The target is ribonuclease HI from Planococcaceae, a member of an enzyme family that cleaves the RNA strand of RNA-DNA hybrids. The site considered here is mostly helical, with loops and a little strand at its edges, and the binder is a nanobody of 121 residues.

Target sequence: MIEVFVDAATAGSPKVSAVGVFIRGEGHSIKHKEFVGEMDNHVAEFTALIKGLEIAAELTSEMVSIKSDSKVVVDAFEKEFIKNTLYKPLLEEAMKISRTFTYCFIKWIPDSQNRAAHELAGTALRANRKE

Starting nanobody: QVQLVESGGGLVQAGGSLRLSCTASGYIFGSYPMAWYRQAPGKERELVAAILSPTILYYADSVKGRFTISRDNTKNTVSLQMDSLKPEDTAVYYCNALIDDDEDDPDIPFWGQGTQVTVSS

Predicted structure:
């Protein structure tokens, strides 16, 4: 089983974001960080999820356990539904990738348990903010 | 506090073009998701096009290749260029913005009052 930790960091006005992905299990230890440009925090959290799923899909087709501290993302992914339909294209992309695995799970975790992904996102955000 | 004002609707012949504009007043600056929805009589409101970020755009299948969404942050304006219009595009078009106020809560939707687009055959 591969564990995938995802997080986003957002700051500024206009808002800019970065994503962090930490993957462990089945002999893997992968740290990915990426500045993703102008976007709000919820779009960035979905982007982090999609990126985590994309990386995991290159590593396995079997079991993936996703960890996120975004209640919006976790609820939407578990229910395969989001009330604000503007986010549906992002949710549908995440669901499409998730169906390539034999099993794909998501779990909400508190910030304190998501520090690796949080640090990666924060580092990418700080590295790309203008001086 | 935040108000969205649509303009550019009207009557047009099939095959014609219209450009809808939505201008935000109050504080909407930068990166909030913005979209166009439409609602025909007796039908549910449907998402037509969205800008989720400068690099993440969405179009409904029924309008791909004919409609183009764009955003001008200096004017707080989102536009929908509608080309090759069909009678099936007849609807009230609504501008929508989602404004984030807390990382744990869903975004708050703001809606314009709508602008009528009528496409005659």
């Amino acid at each position: 089983m591969i564990e995938v930790f995802v997080d986003a960091a957002t700051a500024g006005s206009p808002k800019v974001s970065a994503v962090g992905v930490f993957i462990r299990g089945e002999g893997h230890s992968i740290k990915h960080k990426e500045f993703v440009g102008e976007m709000d925090n919820h779009v960035a959290e979905f982007t982090a999820l999609i990126k985590g799923l994309e990386i995991a899909a290159e590593l396995t087709s079997e079991m993936v356990s996703i960890k996120s501290d975004s209640k919006v993302v976790v609820d939407a992914f578990e229910k395969e539904f989001i009330k604000n339909t503007l986010y549906k294209p992002l949710l549908e992309e995440a669901m499409k990738i998730s169906r390539t695995f034999t099993y794909c799970f998501i779990k909400w975790i508190p910030d304190s348990q998501n520090r690796a992904a949080h640090e990666l996102a924060g580092t990418a955000l700080r590295a790309n903010r203008k001086e | 506090q935040v108000q969205l004002v649509e303009s550019g609707g009207g009557l047009v012949q099939a095959g014609g073009s219209l450009r809808l504009s939505c201008t935000a007043s109050g504080y909407i600056f930068g990166s909030y998701p913005m979209a166009w929805y439409r609602q025909a009589p007796g039908k549910e409101r449907e998402l037509v096009a969205a800008i989720l970020s400068p690099t993440i755009l969405y179009y409904a299948d029924s309008v791909k290749g004919r409609f183009t969404i764009s955003r001008d942050n200096t004017k707080n304006t989102v536009s929908l260029q509608m080309d090759s219009l069909k009678p099936e595009d007849t609807a009230v078009y609504y501008c929508n913005a989602l404004i984030d106020d807390d990382e744990d809560d869903p975004d708050i939707p703001f809606w314009g009052q709508g602008t009528q687009v009528t496409v005659s055959s």

Residues are numbered sequentially along each chain, without an antibody numbering scheme. Every effect on binding described here, like every structure, is a computed prediction and has not been measured.

On the target, one helix supplies N41, H42, V43 and T47, and another helical stretch supplies T85, L86, Y87, P89 and L90. Around them lie the strand residue E38 and the loop residues S13, P14, K15, M39, D40 and N84. The starting nanobody meets this surface with its binding loops, CDR1, CDR2 and CDR3. CDR1 runs from target K15 toward L86, CDR2 reaches from E38 to L90, and CDR3 lies by H42, N84 and Y87. Each round mutates the current lead, meaning the best design so far, and is judged against it.

Round 1 makes the mutation P109->D in CDR3, which is predicted to be very harmful. The proline only grazes target N84, and with aspartate in its place the complex cannot be modelled with confidence. So light a contact does not explain so large an effect, although the loop, in its present sequence, may depend on the stiffness of proline. The starting design remains the current lead.

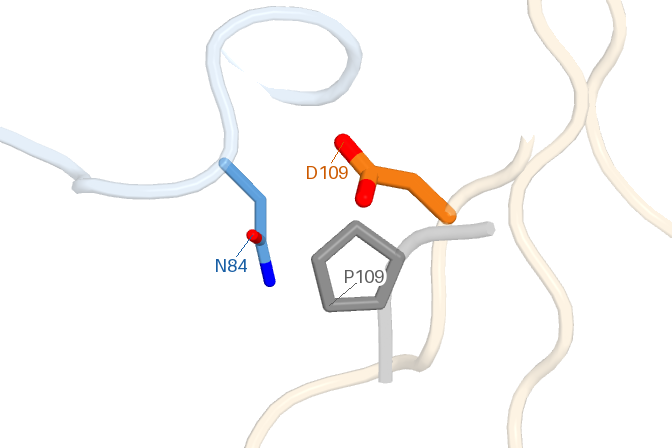
P109->D beside target N84, with the old side chain in gray, the new one in orange and the target in blue. The close-ups each come from a single predicted structure, whose polar contacts are dashed; the text counts only contacts that most of the models share.

In round 2, L52->Y in CDR2 is predicted to be very helpful. Leucine rests against target V43, L86 and L90, a hydrophobic patch. Tyrosine keeps those contacts and adds a hydrogen bond to the backbone of target L86, while binder P33 gains contact with V43. The likely advantage is that tyrosine offers both a broad ring to cover nonpolar surface and a hydroxyl to pair with a backbone group. Y52 is carried forward.

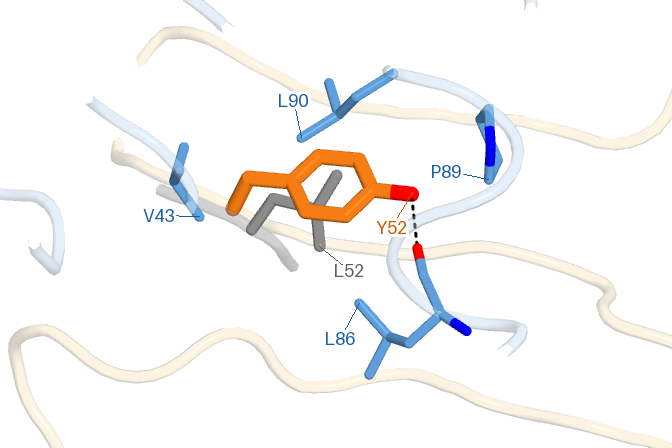
L52->Y among target V43, L86, P89 and L90.

Round 3 tries D104->T in CDR3, and the change is predicted to be harmless, with no real gain. Neither aspartate nor threonine stays in touch with the target, so removing this charge presumably alters little at the interface. The mutation is not kept.

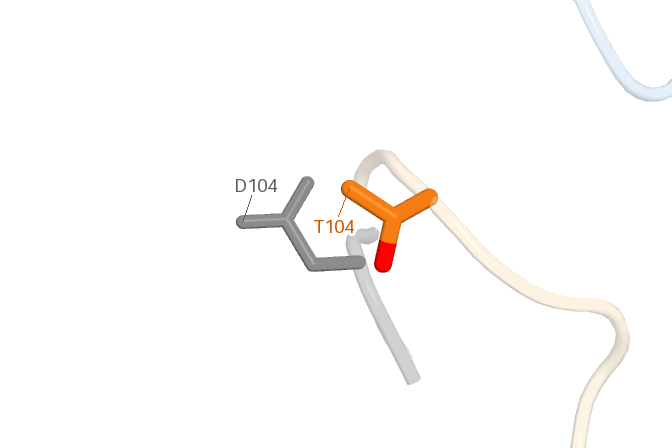
D104->T, with no target residue near enough to draw.

D100->I, also in CDR3, is the mutation of round 4 and is predicted to be harmful. Aspartate only brushes target K15, whereas isoleucine settles against target H42, and the backbone of binder E103 forms a hydrogen bond to that histidine. Elsewhere, binder A35 loses contact with target L86. The contacts give no clear reason for the result, and they show that a new local interaction need not improve the whole design. The current lead is unchanged.

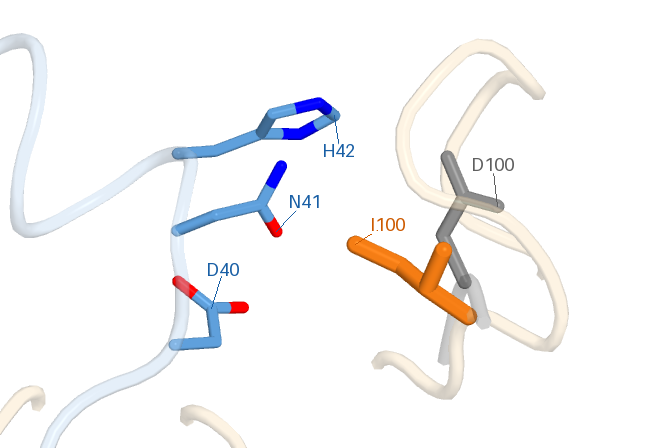
D100->I near target D40, N41 and H42.

Round 5 introduces S53->H in CDR2, with an effect predicted to be strongly harmful. Both side chains lie against target M39. Histidine adds a hydrogen bond to the backbone of target V36, and binder N73 gains one to E38. However, binder P33, A35 and P54 lose their packing against target Y87, L86 and E38, respectively. A plausible reading is that making room for the ring shifts the nanobody, at a cost the new hydrogen bonds cannot repay. Serine stays.

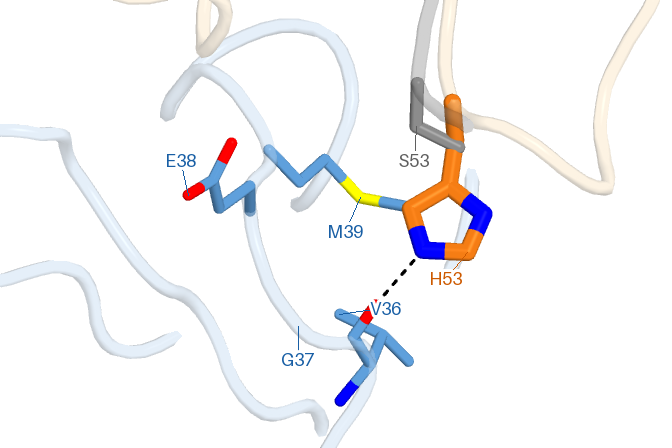
S53->H alongside target V36, G37, E38 and M39.

For round 6 the mutation is P54->A in CDR2, and it is predicted to be very harmful. Proline sits against target E38, while the alanine variant has no reliable placement on the target. Proline also restricts the backbone, so in this version of the nanobody it may help hold the loop in shape. The current lead keeps P54.

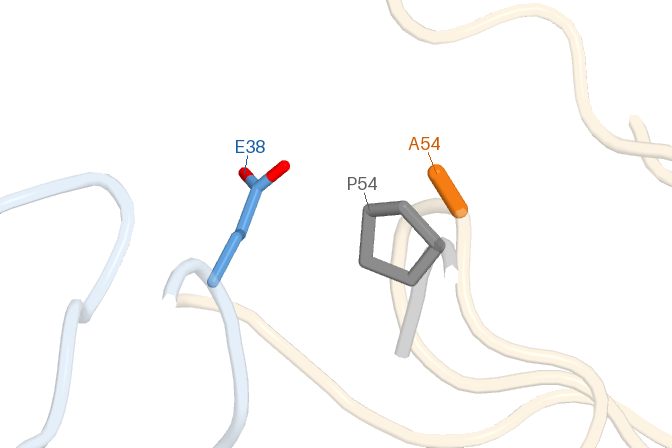
P54->A beside target E38, with the variant superimposed on the earlier design's pose.

Round 7 tests Y52->I, a CDR2 mutation predicted to be severely harmful. Tyrosine covers target V43, L86 and L90 and bonds to the L86 backbone, but isoleucine yields no dependable model of the complex. Isoleucine is hydrophobic, yet it is shorter, branches close to the backbone and has no hydrogen-bonding group. Nonpolar character alone appears insufficient here, and tyrosine is retained.

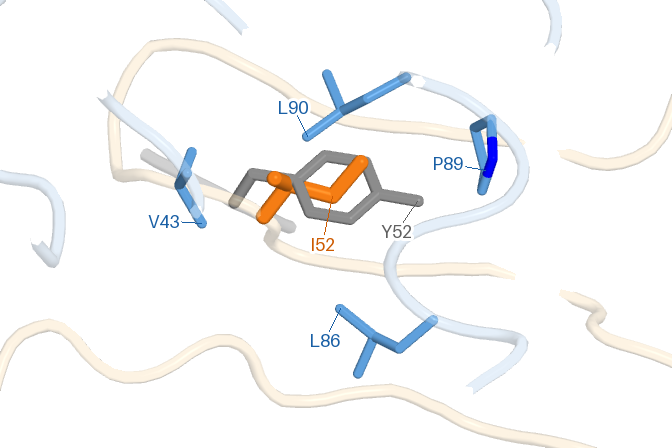
Y52->I with target V43, L86, P89 and L90.

In round 8, D101->S in CDR3 is predicted to be harmless, leaving the design about level with the current lead. Neither residue makes a lasting contact with the target. Binder P33 loses its contact with target V43, apparently at little cost. With nothing gained, D101 stays.

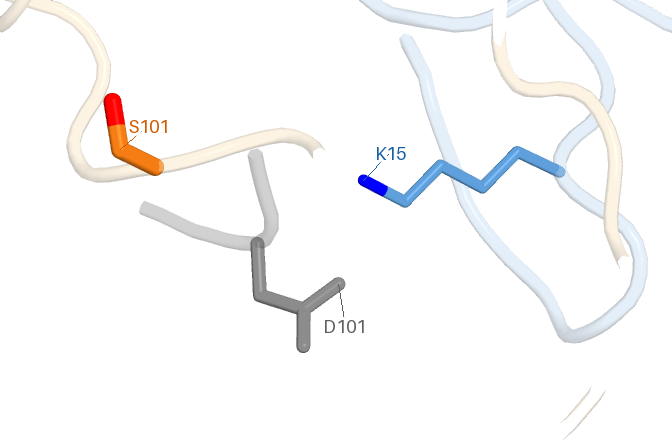
D101->S in the vicinity of target K15.

Round 9 makes Y52->S in CDR2, which is predicted to be very harmful. The variant cannot be placed on the target with any confidence. Serine has a hydroxyl, as tyrosine does, but it is probably too short to reach the backbone of target L86, and it offers almost no surface to V43 and L90. The same functional group on a different frame is a poor substitute, and the variant is dropped.

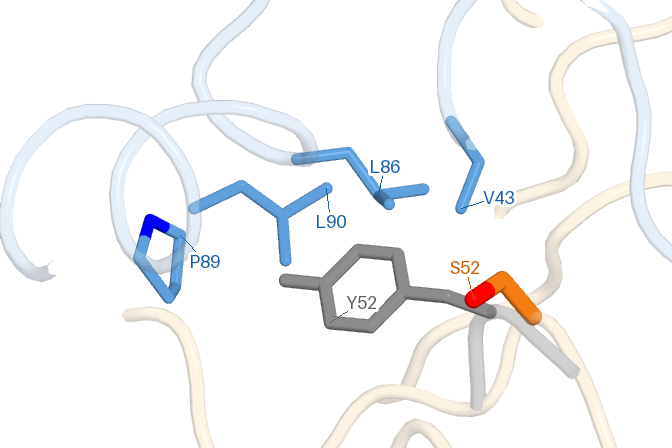
Y52->S superimposed on the earlier design's pose, with target V43, L86, P89 and L90.

Round 10 combines G30->A in CDR1, Y52->W and I56->L in CDR2, and L98->I in CDR3, and the set is predicted to be strongly harmful. Tryptophan preserves the contacts of tyrosine, including the backbone hydrogen bond, and also reaches target P89. Binder L56 presses on target M39, which isoleucine only grazed, and binder A30 remains at the fringe, near P14 and E38. Meanwhile, position 98 loses target Y87, and binder P33 loses both V43 and Y87. The larger ring may disturb the neighboring fit, but no single mutation can be blamed. None is kept.

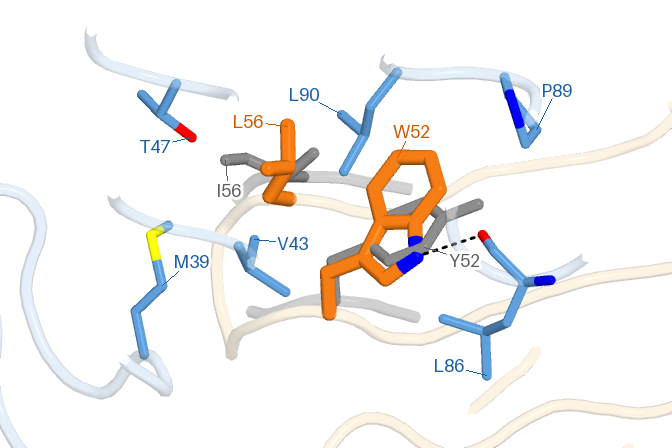
Y52->W and I56->L with target M39, V43, T47, L86, P89 and L90.

Round 11 brings together Y27->I, Y32->R and P33->A in CDR1 with Y52->R in CDR2, a combination predicted to be very harmful. In the current lead, Y27 has no persistent contact and Y32 only skims target K15 and D40. By contrast, P33 nestles against target D40, V43, L86 and Y87, and Y52 covers the hydrophobic patch. No trustworthy complex emerges for the variant. Trimming the proline and putting a charge over nonpolar surface are both plausible causes, though their effects cannot be separated. The current lead stands.

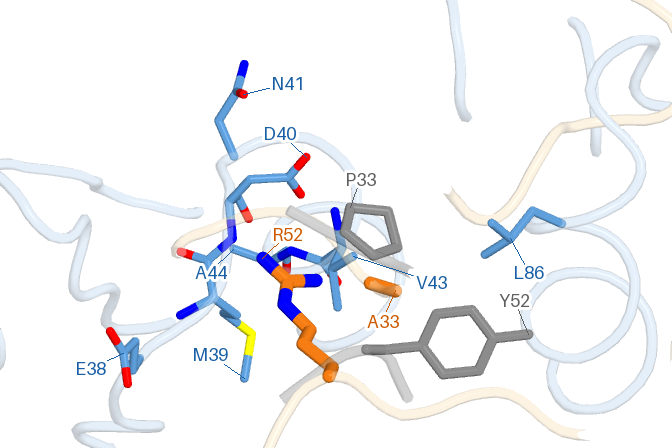
Y52->R and P33->A superimposed on the earlier design's pose, near target residues including M39, D40, V43 and L86.

In round 12, CDR3 receives L98->V, D100->L, D107->E and P109->D, which together are predicted to be helpful. Valine keeps the contacts of L98 with target L86 and Y87 but gives up N84. L100 lies against target D40 and H42, where aspartate had only brushed K15. E107 trades a hydrogen bond to target Y87 for packing against H42 and Y87 and a hydrogen bond to N84. D109 also bonds to N84, whereas the proline had no steady partner. Elsewhere, binder S31 gains a hydrogen bond to target E38, binder D102 forms a salt bridge with K15, and binder A35 loses L86.

The loop seems to find a better arrangement, with carboxylates suited to the amide of target N84, though the credit belongs to the set. P109->D alone was predicted to be very harmful in the starting design, so its effect appears to depend on its surroundings. All four mutations enter the current lead.

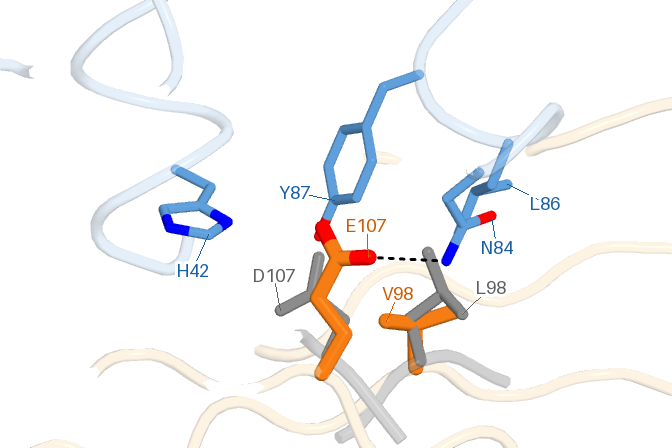
D107->E and L98->V with target H42, N84, L86 and Y87.

Round 13 tries M34->V in CDR1, and it is predicted to be harmful. Methionine has no stable target contact, and valine only just reaches target L86. Binder Y32 gains contact with target K15 and D40, and A35 regains L86. Against that, binder S31 loses its bond to target E38, V98 loses Y87 and L100 loses D40. Methionine may support the loops from within the nanobody, so that replacing it shifts residues that do face the target. M34 is kept.

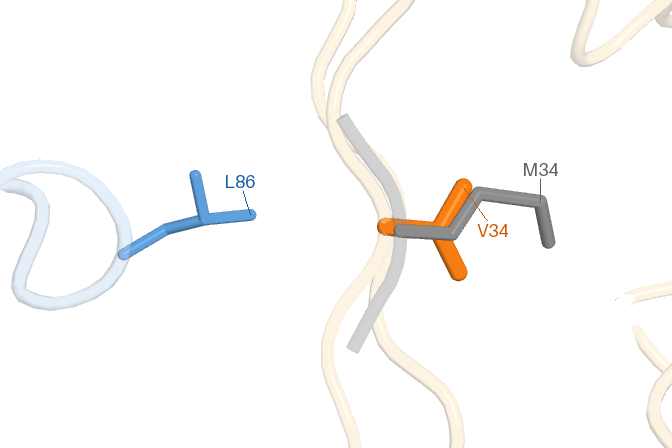
M34->V near target L86.

The mutation in round 14, I56->T in CDR2, is predicted to be harmful. Isoleucine lightly touches target M39, T47 and L90, while threonine grazes only M39, and the bond from binder S31 to target E38 disappears. A smaller, more polar side chain probably covers the edge of the hydrophobic patch less well. Isoleucine remains.

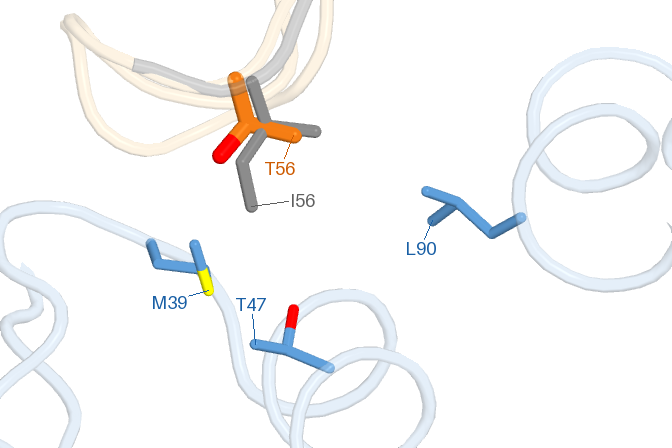
I56->T with target M39, T47 and L90.

Round 15 makes the reversion E107->D in CDR3, which is predicted to be harmful. Glutamate lies along target H42 and Y87 and bonds to N84, whereas aspartate rests against target K83. Binder P106 takes up contacts with H42 and N84, and Y32 with K15, but the links from binder S31 to E38, V98 to Y87 and L100 to D40 are lost. Since the charge is unchanged, the extra methylene of glutamate probably supplies reach that this version of the loop needs. E107 stays.

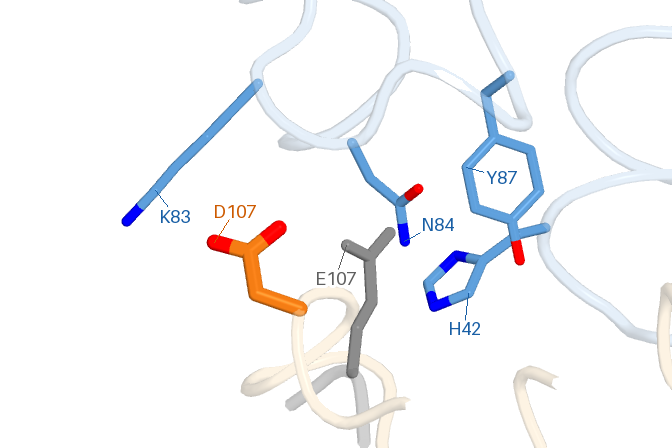
E107->D among target H42, K83, N84 and Y87.

In round 16, P106->D in CDR3 is predicted to be helpful. Neither residue holds a contact with the target, but the backbone of neighboring binder D105 gains a hydrogen bond to target H42. Removing the proline may free the loop to make that bond. Binder S31 loses its bond to target E38 even as the design improves, which cautions against blaming that loss for the preceding results. D106 joins the current lead.

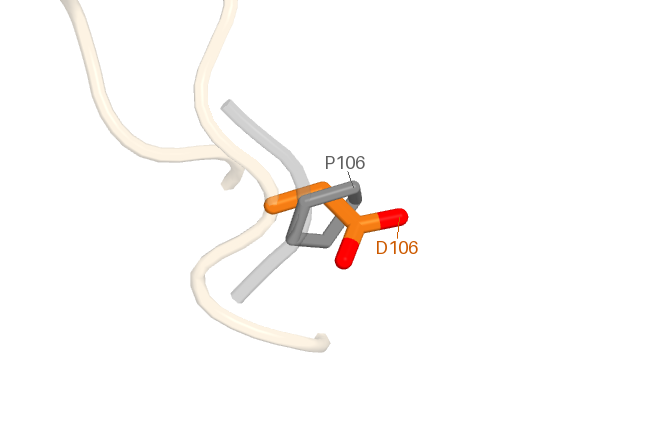
P106->D, with no target residue close enough to be shown.

Round 17 tests S31->E in CDR1, a change predicted to be harmful. Glutamate retains the packing against target K15 and M39 and the backbone-to-backbone hydrogen bond with D40, and binder E107 gains packing against N84. What disappears is the hydrogen bond from serine to the backbone of target K15. A hydroxyl can donate a hydrogen bond and a carboxylate cannot, and the added charge may also sit poorly near target E38 and D40. Serine is retained.

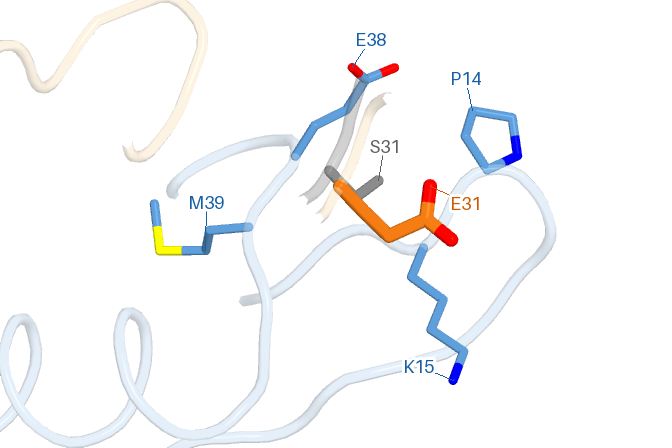
S31->E beside target P14, K15, E38 and M39.

Round 18 combines I28->N and Y32->S in CDR1, P54->A in CDR2 and E103->D in CDR3, and the group is predicted to be harmless but no improvement. Positions 28 and 103 have no lasting target contact before or after. Position 32 loses a faint touch on target D40, and position 54 loses its packing against E38. P54->A alone was predicted to be very harmful in round 6, and the contacts do not explain why it is tolerated now. The remodelled CDR3 or the accompanying mutations may compensate. The set is not adopted.

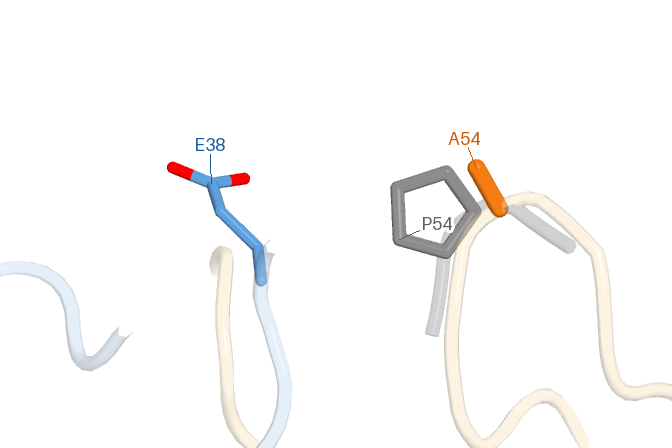
P54->A next to target E38.

The best design overall is the one from round 16, carrying L52->Y, L98->V, D100->L, P106->D, D107->E and P109->D. It is predicted to be far better than the starting nanobody, and its interface is modelled with confidence.

Final sequence: QVQLVESGGGLVQAGGSLRLSCTASGYIFGSYPMAWYRQAPGKERELVAAIYSPTILYYADSVKGRFTISRDNTKNTVSLQMDSLKPEDTAVYYCNAVILDDEDDDEIDFWGQGTQVTVSS

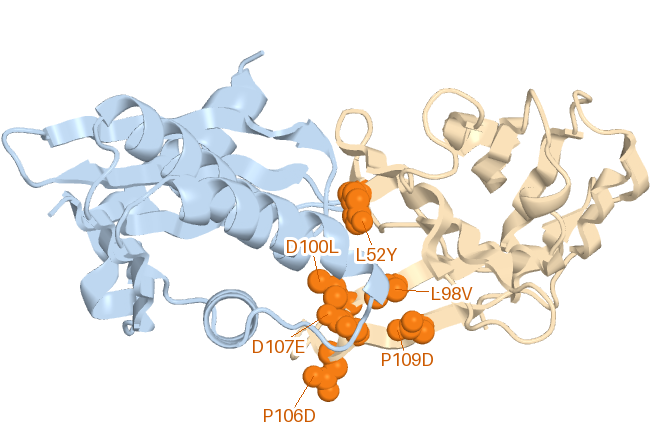
The whole final complex, with the target in pale blue, the binder in pale orange and the side chains that differ from the start as orange spheres.

The predictions favor a binder that covers the hydrophobic surface around target L86 while also bonding to its backbone. Tyrosine at binder position 52 does both and is the clearest single gain. Around it, binder P33 and V98 lie against target L86 and Y87, framework Y37 bonds to T85 and the L86 backbone, and L47 and Y58 meet P89. Isoleucine is preferred to threonine at binder position 56. Near target K15 and M39, small serines are favored at binder positions 31 and 53, and the methionine at 34 is worth keeping despite its lack of steady contact.

Around target H42, N84 and Y87, the predictions favor a CDR3 that combines packing with hydrogen bonds. Position 107 benefits from the reach of glutamate, and position 106 does better with aspartate than with proline, while V98, L100 and D109 are supported only as part of a set. The changes to avoid are isoleucine or serine at 52, a bulky histidine at 53 and glutamate at 31. Replacing P54 or P109 calls for care, because the same substitution can be predicted to be very harmful in one sequence and acceptable in another.